# Substitutions in a minibinder against a DUF167 protein

The target was a DUF167 domain-containing protein from Sphingosinicellaceae.

Target sequence: MTEAAIRVEGGDLLLSVTARPGARADRIRGVKGGLLQVDVAAAAEDGKATERLLAFLAAELGVARRDVELVSGEFARFKRVRVRGLSEVPEGLLAHQIQNR

Starting binder sequence: SIEEALDRFYFNQDERSYRAAIREVRAFRGRGARGPRRRLIILIRRYYRLIQEGASDEELRRVERQIYRAYRRLLRAQ

The two are predicted to dock like this:
């Protein structure tokens, strides 16, 4: 089984994300190839898409922005993100995992 | 490309992606690229060494930013 895009690790949620900058709106598109596919309505440059992505994920998961930390990939399309204090996959994200397109 | 190899290296943090990133940078040719290429290779090696040493995510991100700036300089080398 390919490593899951959404994993629980040590009381935290660990997300493997591929970001598509320059989108019209922020949107989770689903899971594909072990990566959570996220459209981000920000330019790719200077980490702006990254900050918007983290803020978007915080809002989607119902957690404070400070609880969402970039692990790696600030200037990259492939990102690892840690969400503190979520010990199980929220139902909203699980639905995307099941739709794996 | 160098950008694709770096994306995978930051994500996978393994020897295969490390070697691929080094290979892509070494293959880059251009007038004035020698210095920027060497700098980029040094930074990629530093990142990999930090991974092996169990460095914090914050330390890795600091070097990632240095790699990004060095990559931008390499692209502008003429």
């Amino acid at each position: 089984m390919t490593e899951a895009a959404i994993r629980v690790e040590g009381g935290d949620l660990l997300l493997s994300v591929t970001a598509r900058p320059g989108a019209r709106a922020d949107r989770i598109r689903g899971v594909k190839g072990g990566l959570l596919q996220v459209d981000v309505a920000a330019a790719a440059e200077d980490g702006k898409a990254t900050e918007r992505l983290l803020a978007f994920l915080a809002a989607e998961l119902g957690v404070a922005r400070r609880d969402v930390e970039l692990v790696s990939g600030e200037f990259a399309r492939f990102k690892r993100v840690r969400v503190r204090g979520l010990s199980e996959v929220p139902e909203g994200l699980l639905a995307h995992q099941i739709q794996n397109r | 490309s160098i950008e694709e190899a770096l994306d995978r290296f930051y994500f996978n943090q393994d020897e295969r992606s490390y070697r691929a990133a080094i290979r892509e940078v070494r293959a880059f040719r251009g007038r004035g690229a020698r210095g920027p290429r060497r700098r980029l290779i040094i930074l990629i090696r530093r990142y990999y060494r930090l991974i092996q040493e169990g460095a914090s995510d914050e330390e890795l991100r600091r070097v990632e930013r240095q790699i990004y700036r060095a990559y931008r300089r390499l692209l502008r080398a003429q």

All structures and outcomes described here were computed, and none was confirmed by experiment.

## 1. R8L

The R8L variant was predicted to bind better than the starting design. Both the original arginine and the leucine, in the binder's first helix, lay against target F78. Leucine probably suited that ring because it offered a compact hydrophobic surface without a charge or a long, flexible chain. This variant became the current lead.

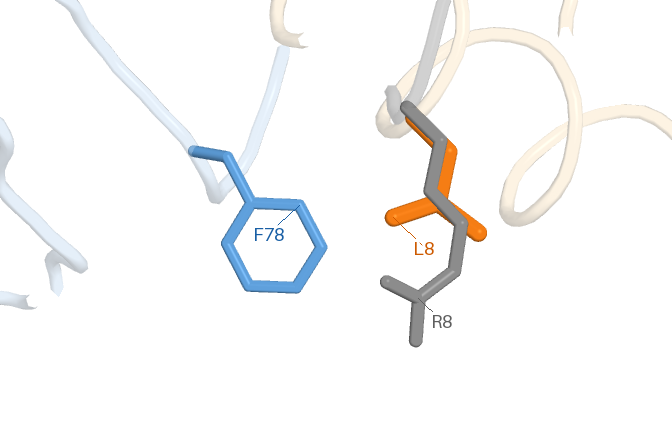
R8L beside target F78, with the old side chain in gray, the new one in orange and the target in blue. Only one of the repeated predictions is pictured each time, with dashes for its possible hydrogen bonds; a bond that most other predictions lack is treated as absent in the text.

## 2. L8F

The substitution L8F was modelled as unfavorable for binding. Phenylalanine still touched target F78, and binder E64 gained a hydrogen bond to the backbone of target F75, so the contacts did not account for the decline. The rigid ring may have fitted less well than leucine, which was retained.

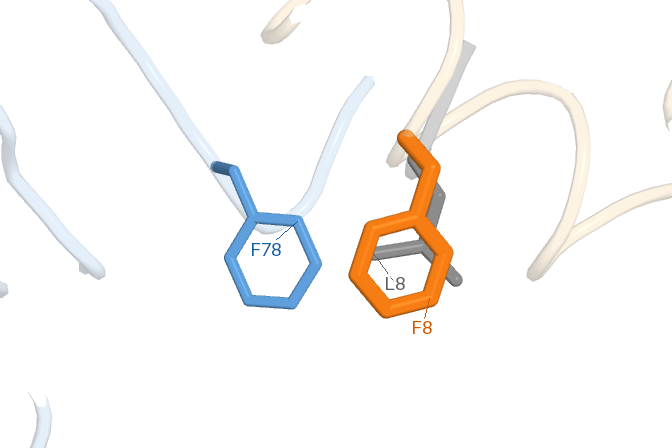
L8F beside target F78.

## 3. Y68H

With Y68H, predicted binding held about steady. Histidine rested against target F75, as tyrosine had done from the binder's fourth helix. A smaller ring apparently served this contact equally well, but it offered no advantage, and the current lead kept Y68.

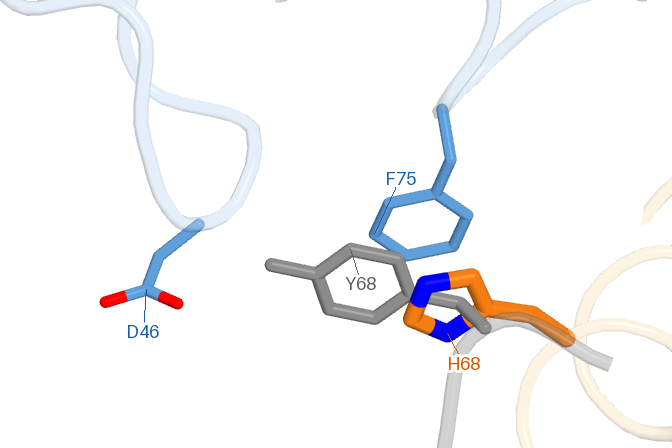
Y68H with target D46 and F75.

## 4. E4D

In the calculations, E4D strengthened binding. The glutamate in the binder's first helix had made no consistent contact with the target, whereas aspartate formed a salt bridge with target R77. Because the charge was unchanged, the gain plausibly came from where the shorter side chain placed its carboxylate. D4 joined L8 in the current lead.

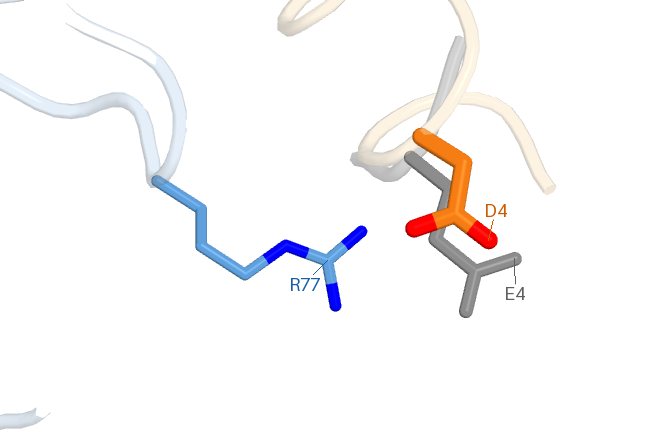
E4D beside target R77.

## 5. Y10F

Y10F left the binder with far weaker predicted binding than the current lead. Y10, in the first helix, had made a main-chain hydrogen bond to target S72, but the variant could not be placed reliably on the target. Phenylalanine lacks only the hydroxyl and has the same main chain, so that bond did not explain why the loss was so large. Tyrosine stayed.

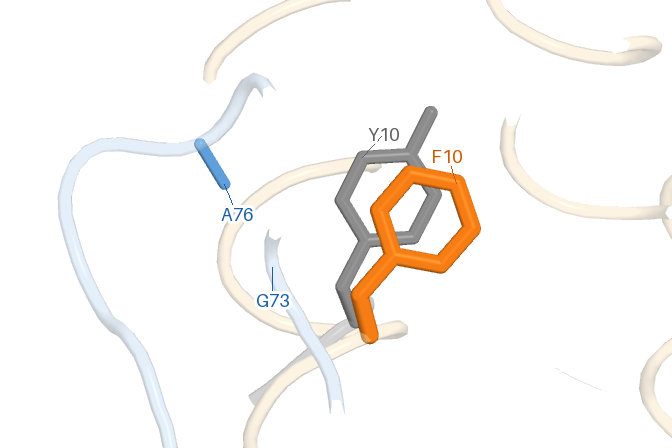
Y10F with target G73 and A76.

## 6. Q13R

The Q13R variant was predicted to bind far better. Glutamine, in the loop after the binder's first helix, had only grazed target S72. Arginine formed a hydrogen bond to the backbone of target V71, and its long reach and hydrogen-donating tip probably suited an exposed carbonyl on that strand.

Other contacts shifted as well. Binder E64 came to lie against target S72 instead of G73, binder D7 left target F78, and binder D57 came near the similarly charged target E69. R13 was carried forward with D4 and L8.

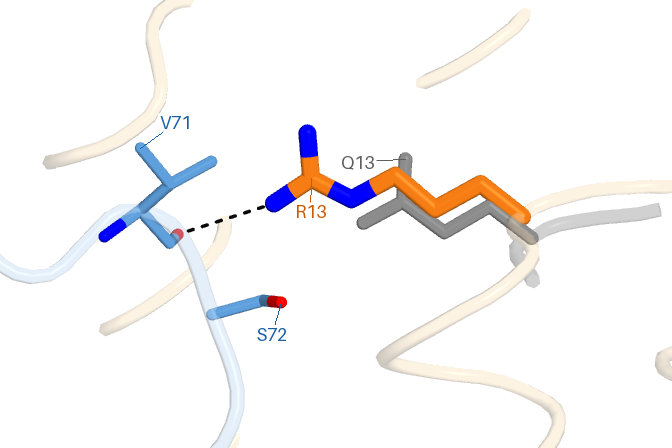
Q13R with target V71 and S72.

## 7. D57E

The substitution D57E was computed to be detrimental. In the fourth helix, glutamate kept the contact with target V71 and no longer sat close to the negative charge of target E69. Relieving that repulsion might have been expected to help. However, binder E64 also slipped from target S72 back to G73, suggesting that the longer side chain disturbed the local fit. D57 was kept.

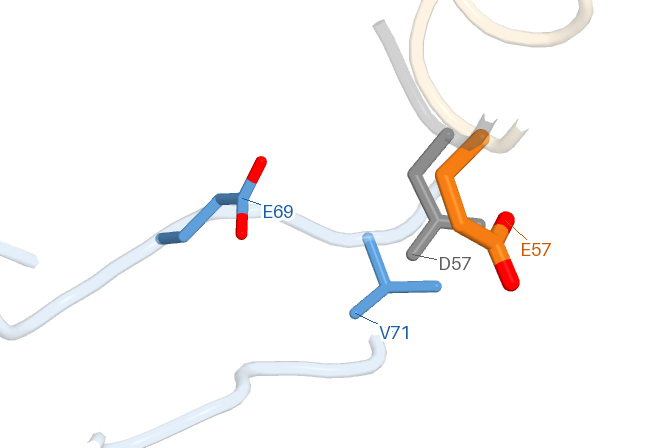
D57E with target E69 and V71.

## 8. N12E

Predicted binding was essentially unchanged by N12E. Both asparagine and glutamate, at the end of the binder's first helix, made only glancing contact with target R80. The new negative charge formed no salt bridge with that arginine, showing that opposite charges need not pair merely because they are neighbors. The substitution was not adopted.

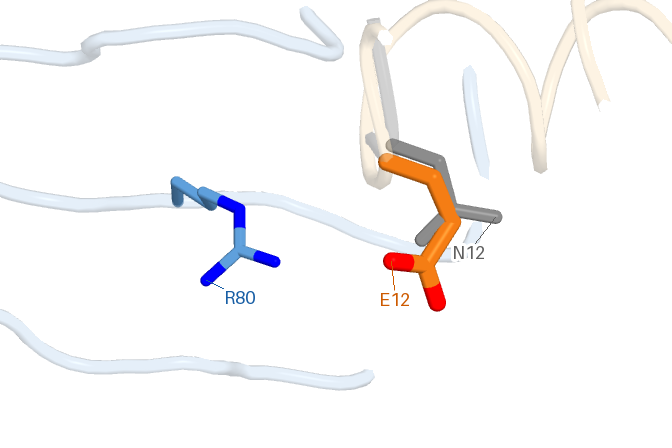
N12E beside target R80.

## 9. F11I

Modelling indicated that F11I greatly weakened binding. From the first helix, F11 had spanned target S16, L35, F78, K79 and R80, a patch built from several strands. Isoleucine kept the last three contacts and the main-chain hydrogen bond to R80, but lost S16 and L35. Elsewhere, binder D7 and Y10 rearranged their contacts, and binder R65 stopped packing against target E74. Hydrophobic character apparently could not replace the ring's reach, and F11 remained.

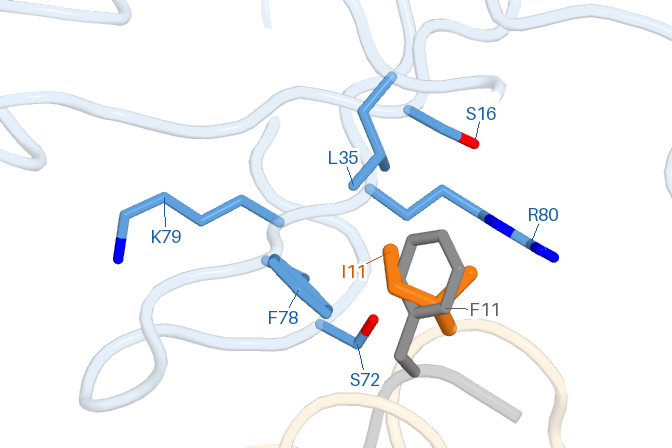
F11I with target S16, L35, S72, F78, K79 and R80.

## 10. R13L

Relative to the current lead, R13L was expected to bind far less well. No dependable bound arrangement emerged for the variant. A leucine side chain cannot donate the hydrogen bond that arginine had made to the backbone of target V71, which suggested that this loop position needed more than nonpolar bulk. R13 was retained.

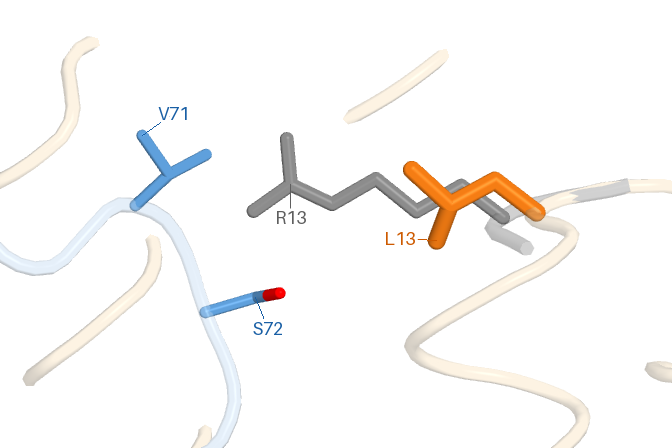
R13L laid onto the earlier design's pose, with target V71 and S72.

## 11. Y68H

Y68H, now evaluated in a lead containing D4 and R13, was again predicted to be neutral. Histidine once more took over the contact with target F75. Tolerance of the smaller ring therefore held in both backgrounds, and Y68 was left in place.

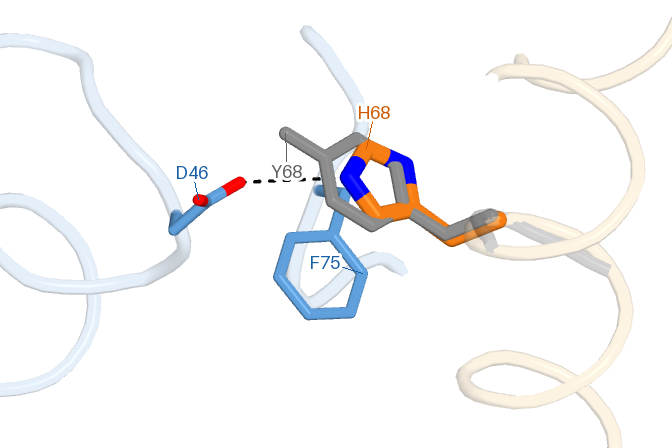
Y68H with target D46 and F75.

## 12. Y68E

The substitution Y68E lowered the modelled binding strength. Glutamate still touched target F75, so the difference probably lay in the quality of the contact. Tyrosine and histidine both present a flat ring to a phenylalanine, whereas a flexible, charged side chain is a poorer partner. The current lead kept its tyrosine.

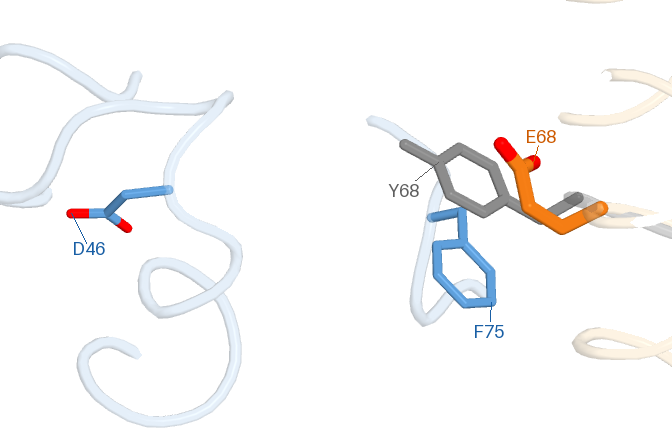
Y68E with target D46 and F75.

## 13. F11A

With F11A, predicted binding fell steeply. Alanine retained only the contact with target F78 and the main-chain hydrogen bond to R80, and the binder shifted on the target. Binder L8 lost target F78 and binder Y10 lost its bond to target S72, while D7 and Y10 found new contacts among target residues 76 to 78. As with isoleucine, the result suggested that the large ring anchored the first helix. F11 stayed.

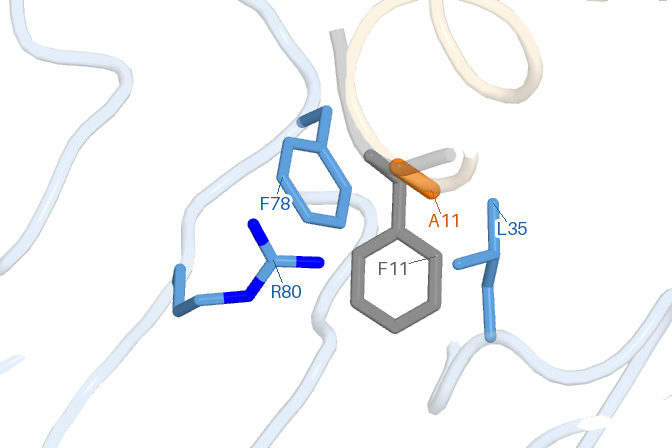
F11A with target L35, F78 and R80, the old binder laid onto the new pose.

## 14. R13A

The calculations predicted a severe loss of binding for R13A. Truncation removed the group that had bonded to the backbone of target V71, and the binder's position became uncertain. Glutamine, leucine and alanine had now all fared much worse than arginine, consistent with a need for its reach, its hydrogen bonding and perhaps its charge. The current lead was unchanged.

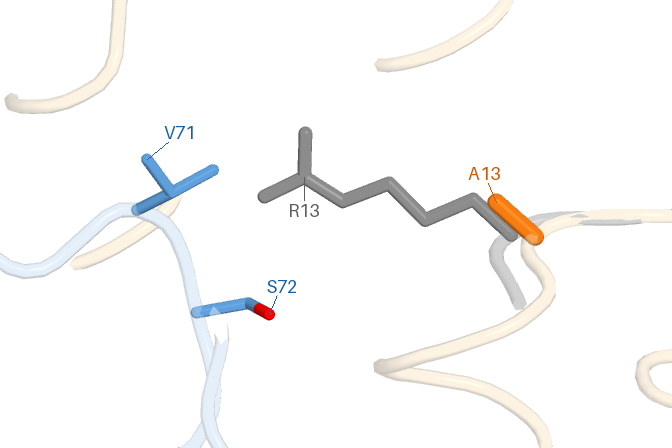
R13A laid onto the earlier design's pose, with target V71 and S72.

## 15. F11Y

F11Y made the binder a weaker predicted partner than the current lead, though the penalty was smaller than for isoleucine or alanine. Tyrosine preserved all the contacts of phenylalanine and added a hydrogen bond to target S16, while binder D7 regained target F78. The contacts alone did not explain the decline. Crowding or partial burial of the hydroxyl may have cost more than the new bond returned. Phenylalanine was kept.

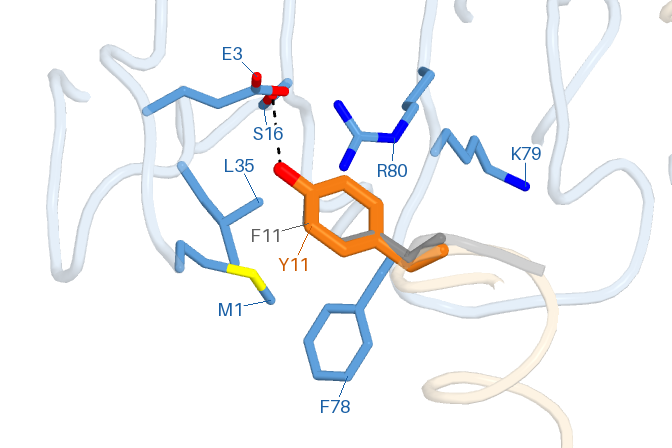
F11Y with target residues including S16, L35, F78, K79 and R80.

## 16. R65W

The R65W variant was predicted to bind far worse. From the fourth helix, arginine had lain against target E74 and F75 and formed a salt bridge with E74. Tryptophan touched both residues but could not pair with the carboxylate. The charge interaction therefore seemed important, although the added bulk may also have hurt. R65 was retained.

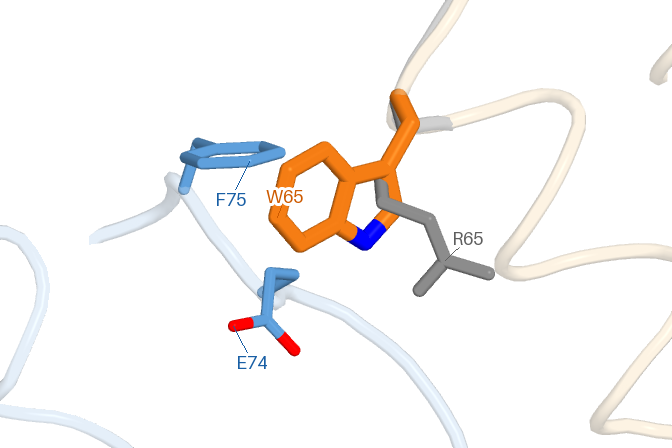
R65W with target E74 and F75.

## 17. E64P

The substitution E64P was computed to be highly damaging to binding. Glutamate had rested against target S72 and hydrogen-bonded to the backbone of G73 and E74, whereas the variant had no well-defined place on the target. Proline removed the carboxylate and may also have distorted the fourth helix, two effects that this variant could not separate. E64 remained.

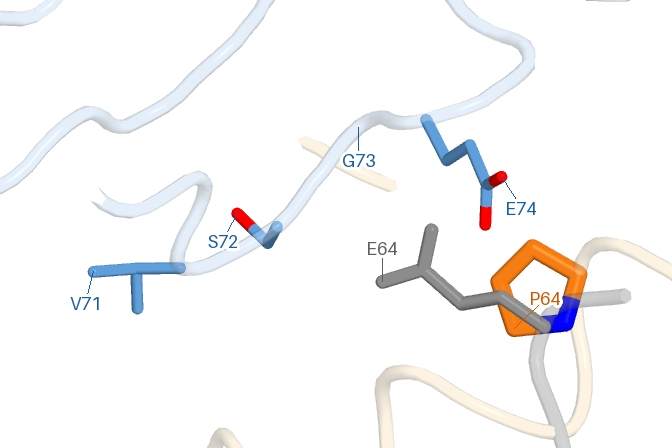
E64P with target V71, S72, G73 and E74.

## 18. D7W

Predicted binding worsened with D7W. Aspartate, in the first helix, had touched target A76 and hydrogen-bonded to the backbone of R77. Tryptophan spread across A76, R77 and F78 but gave up that bond. The broader contact apparently did not compensate for the lost polar interaction, and D7 was kept.

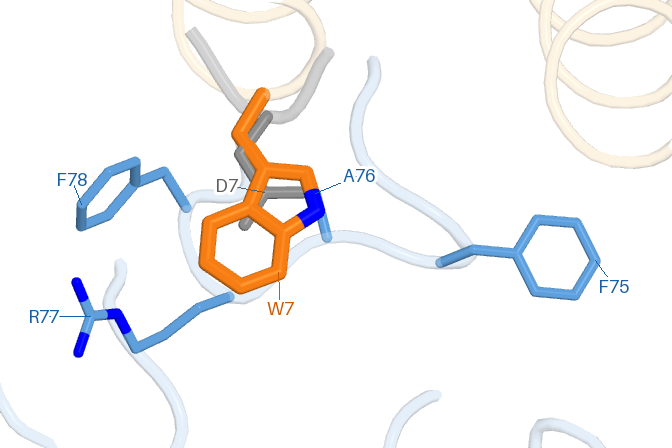
D7W with target F75, A76, R77 and F78.

## 19. E64K

In the calculations, E64K sharply weakened binding, and no reliable complex was obtained. Lysine is well tolerated in helices, so this result pointed to the loss of the glutamate side chain itself. A carboxylate can accept hydrogen bonds from the backbone amides of target G73 and E74, which a positively charged amine cannot do. The substitution was not carried forward.

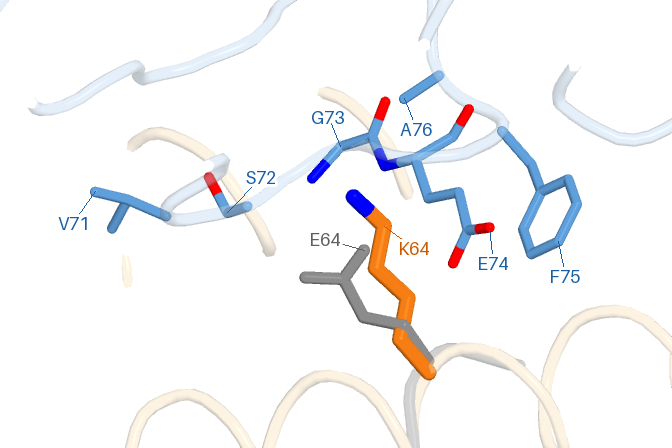
E64K laid onto the earlier design's pose, with target residues V71 to A76.

## The resulting design

The best design was E4D+R8L+Q13R. It was predicted to bind far better than the starting binder, and its interface was modelled with confidence.

Final binder sequence: SIEDALDLFYFNRDERSYRAAIREVRAFRGRGARGPRRRLIILIRRYYRLIQEGASDEELRRVERQIYRAYRRLLRAQ

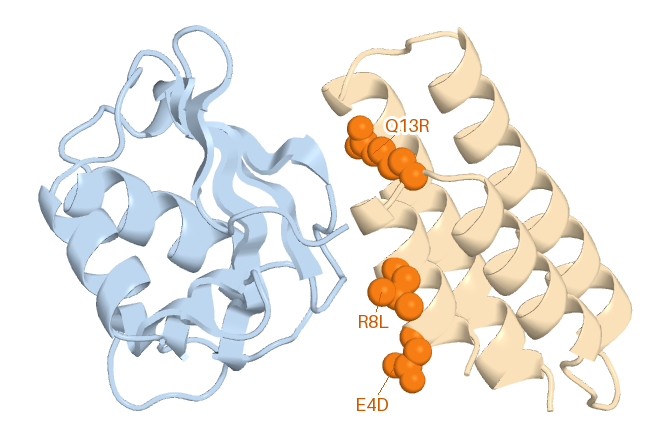
The final complex, with the target in pale blue, the binder in pale orange and the substituted side chains as orange spheres.

## What the target wanted from a binder

The predictions favored a hydrophobic anchor combined with polar groups directed at the target's backbone. Binder F11 supplied the anchor across target S16, L35 and F78 to R80, and leucine was the best residue tried at position 8, beside target F78. Binder R13, E64 and D7 bonded to the backbone of target V71, G73 and E74, and R77, respectively, calling for a long donor at position 13 and acidic acceptors at the other two.

The models also preferred arginine at binder position 65, opposite target E74, and a ring at position 68, against target F75. Tyrosine was favored at position 10 and aspartate at 57, for less obvious reasons. D4 helped when introduced, although its salt bridge was not among the final design's steady contacts. Binder R61 and R72 paired with target E69 and D46, respectively, but were never varied.

The changes to avoid, according to the predictions, were shrinking F11 or adding a hydroxyl to it, removing the hydroxyl of Y10, replacing R13 or E64, and trading a hydrogen bond or salt bridge for aromatic bulk. Additional contacts did not in themselves improve predicted binding.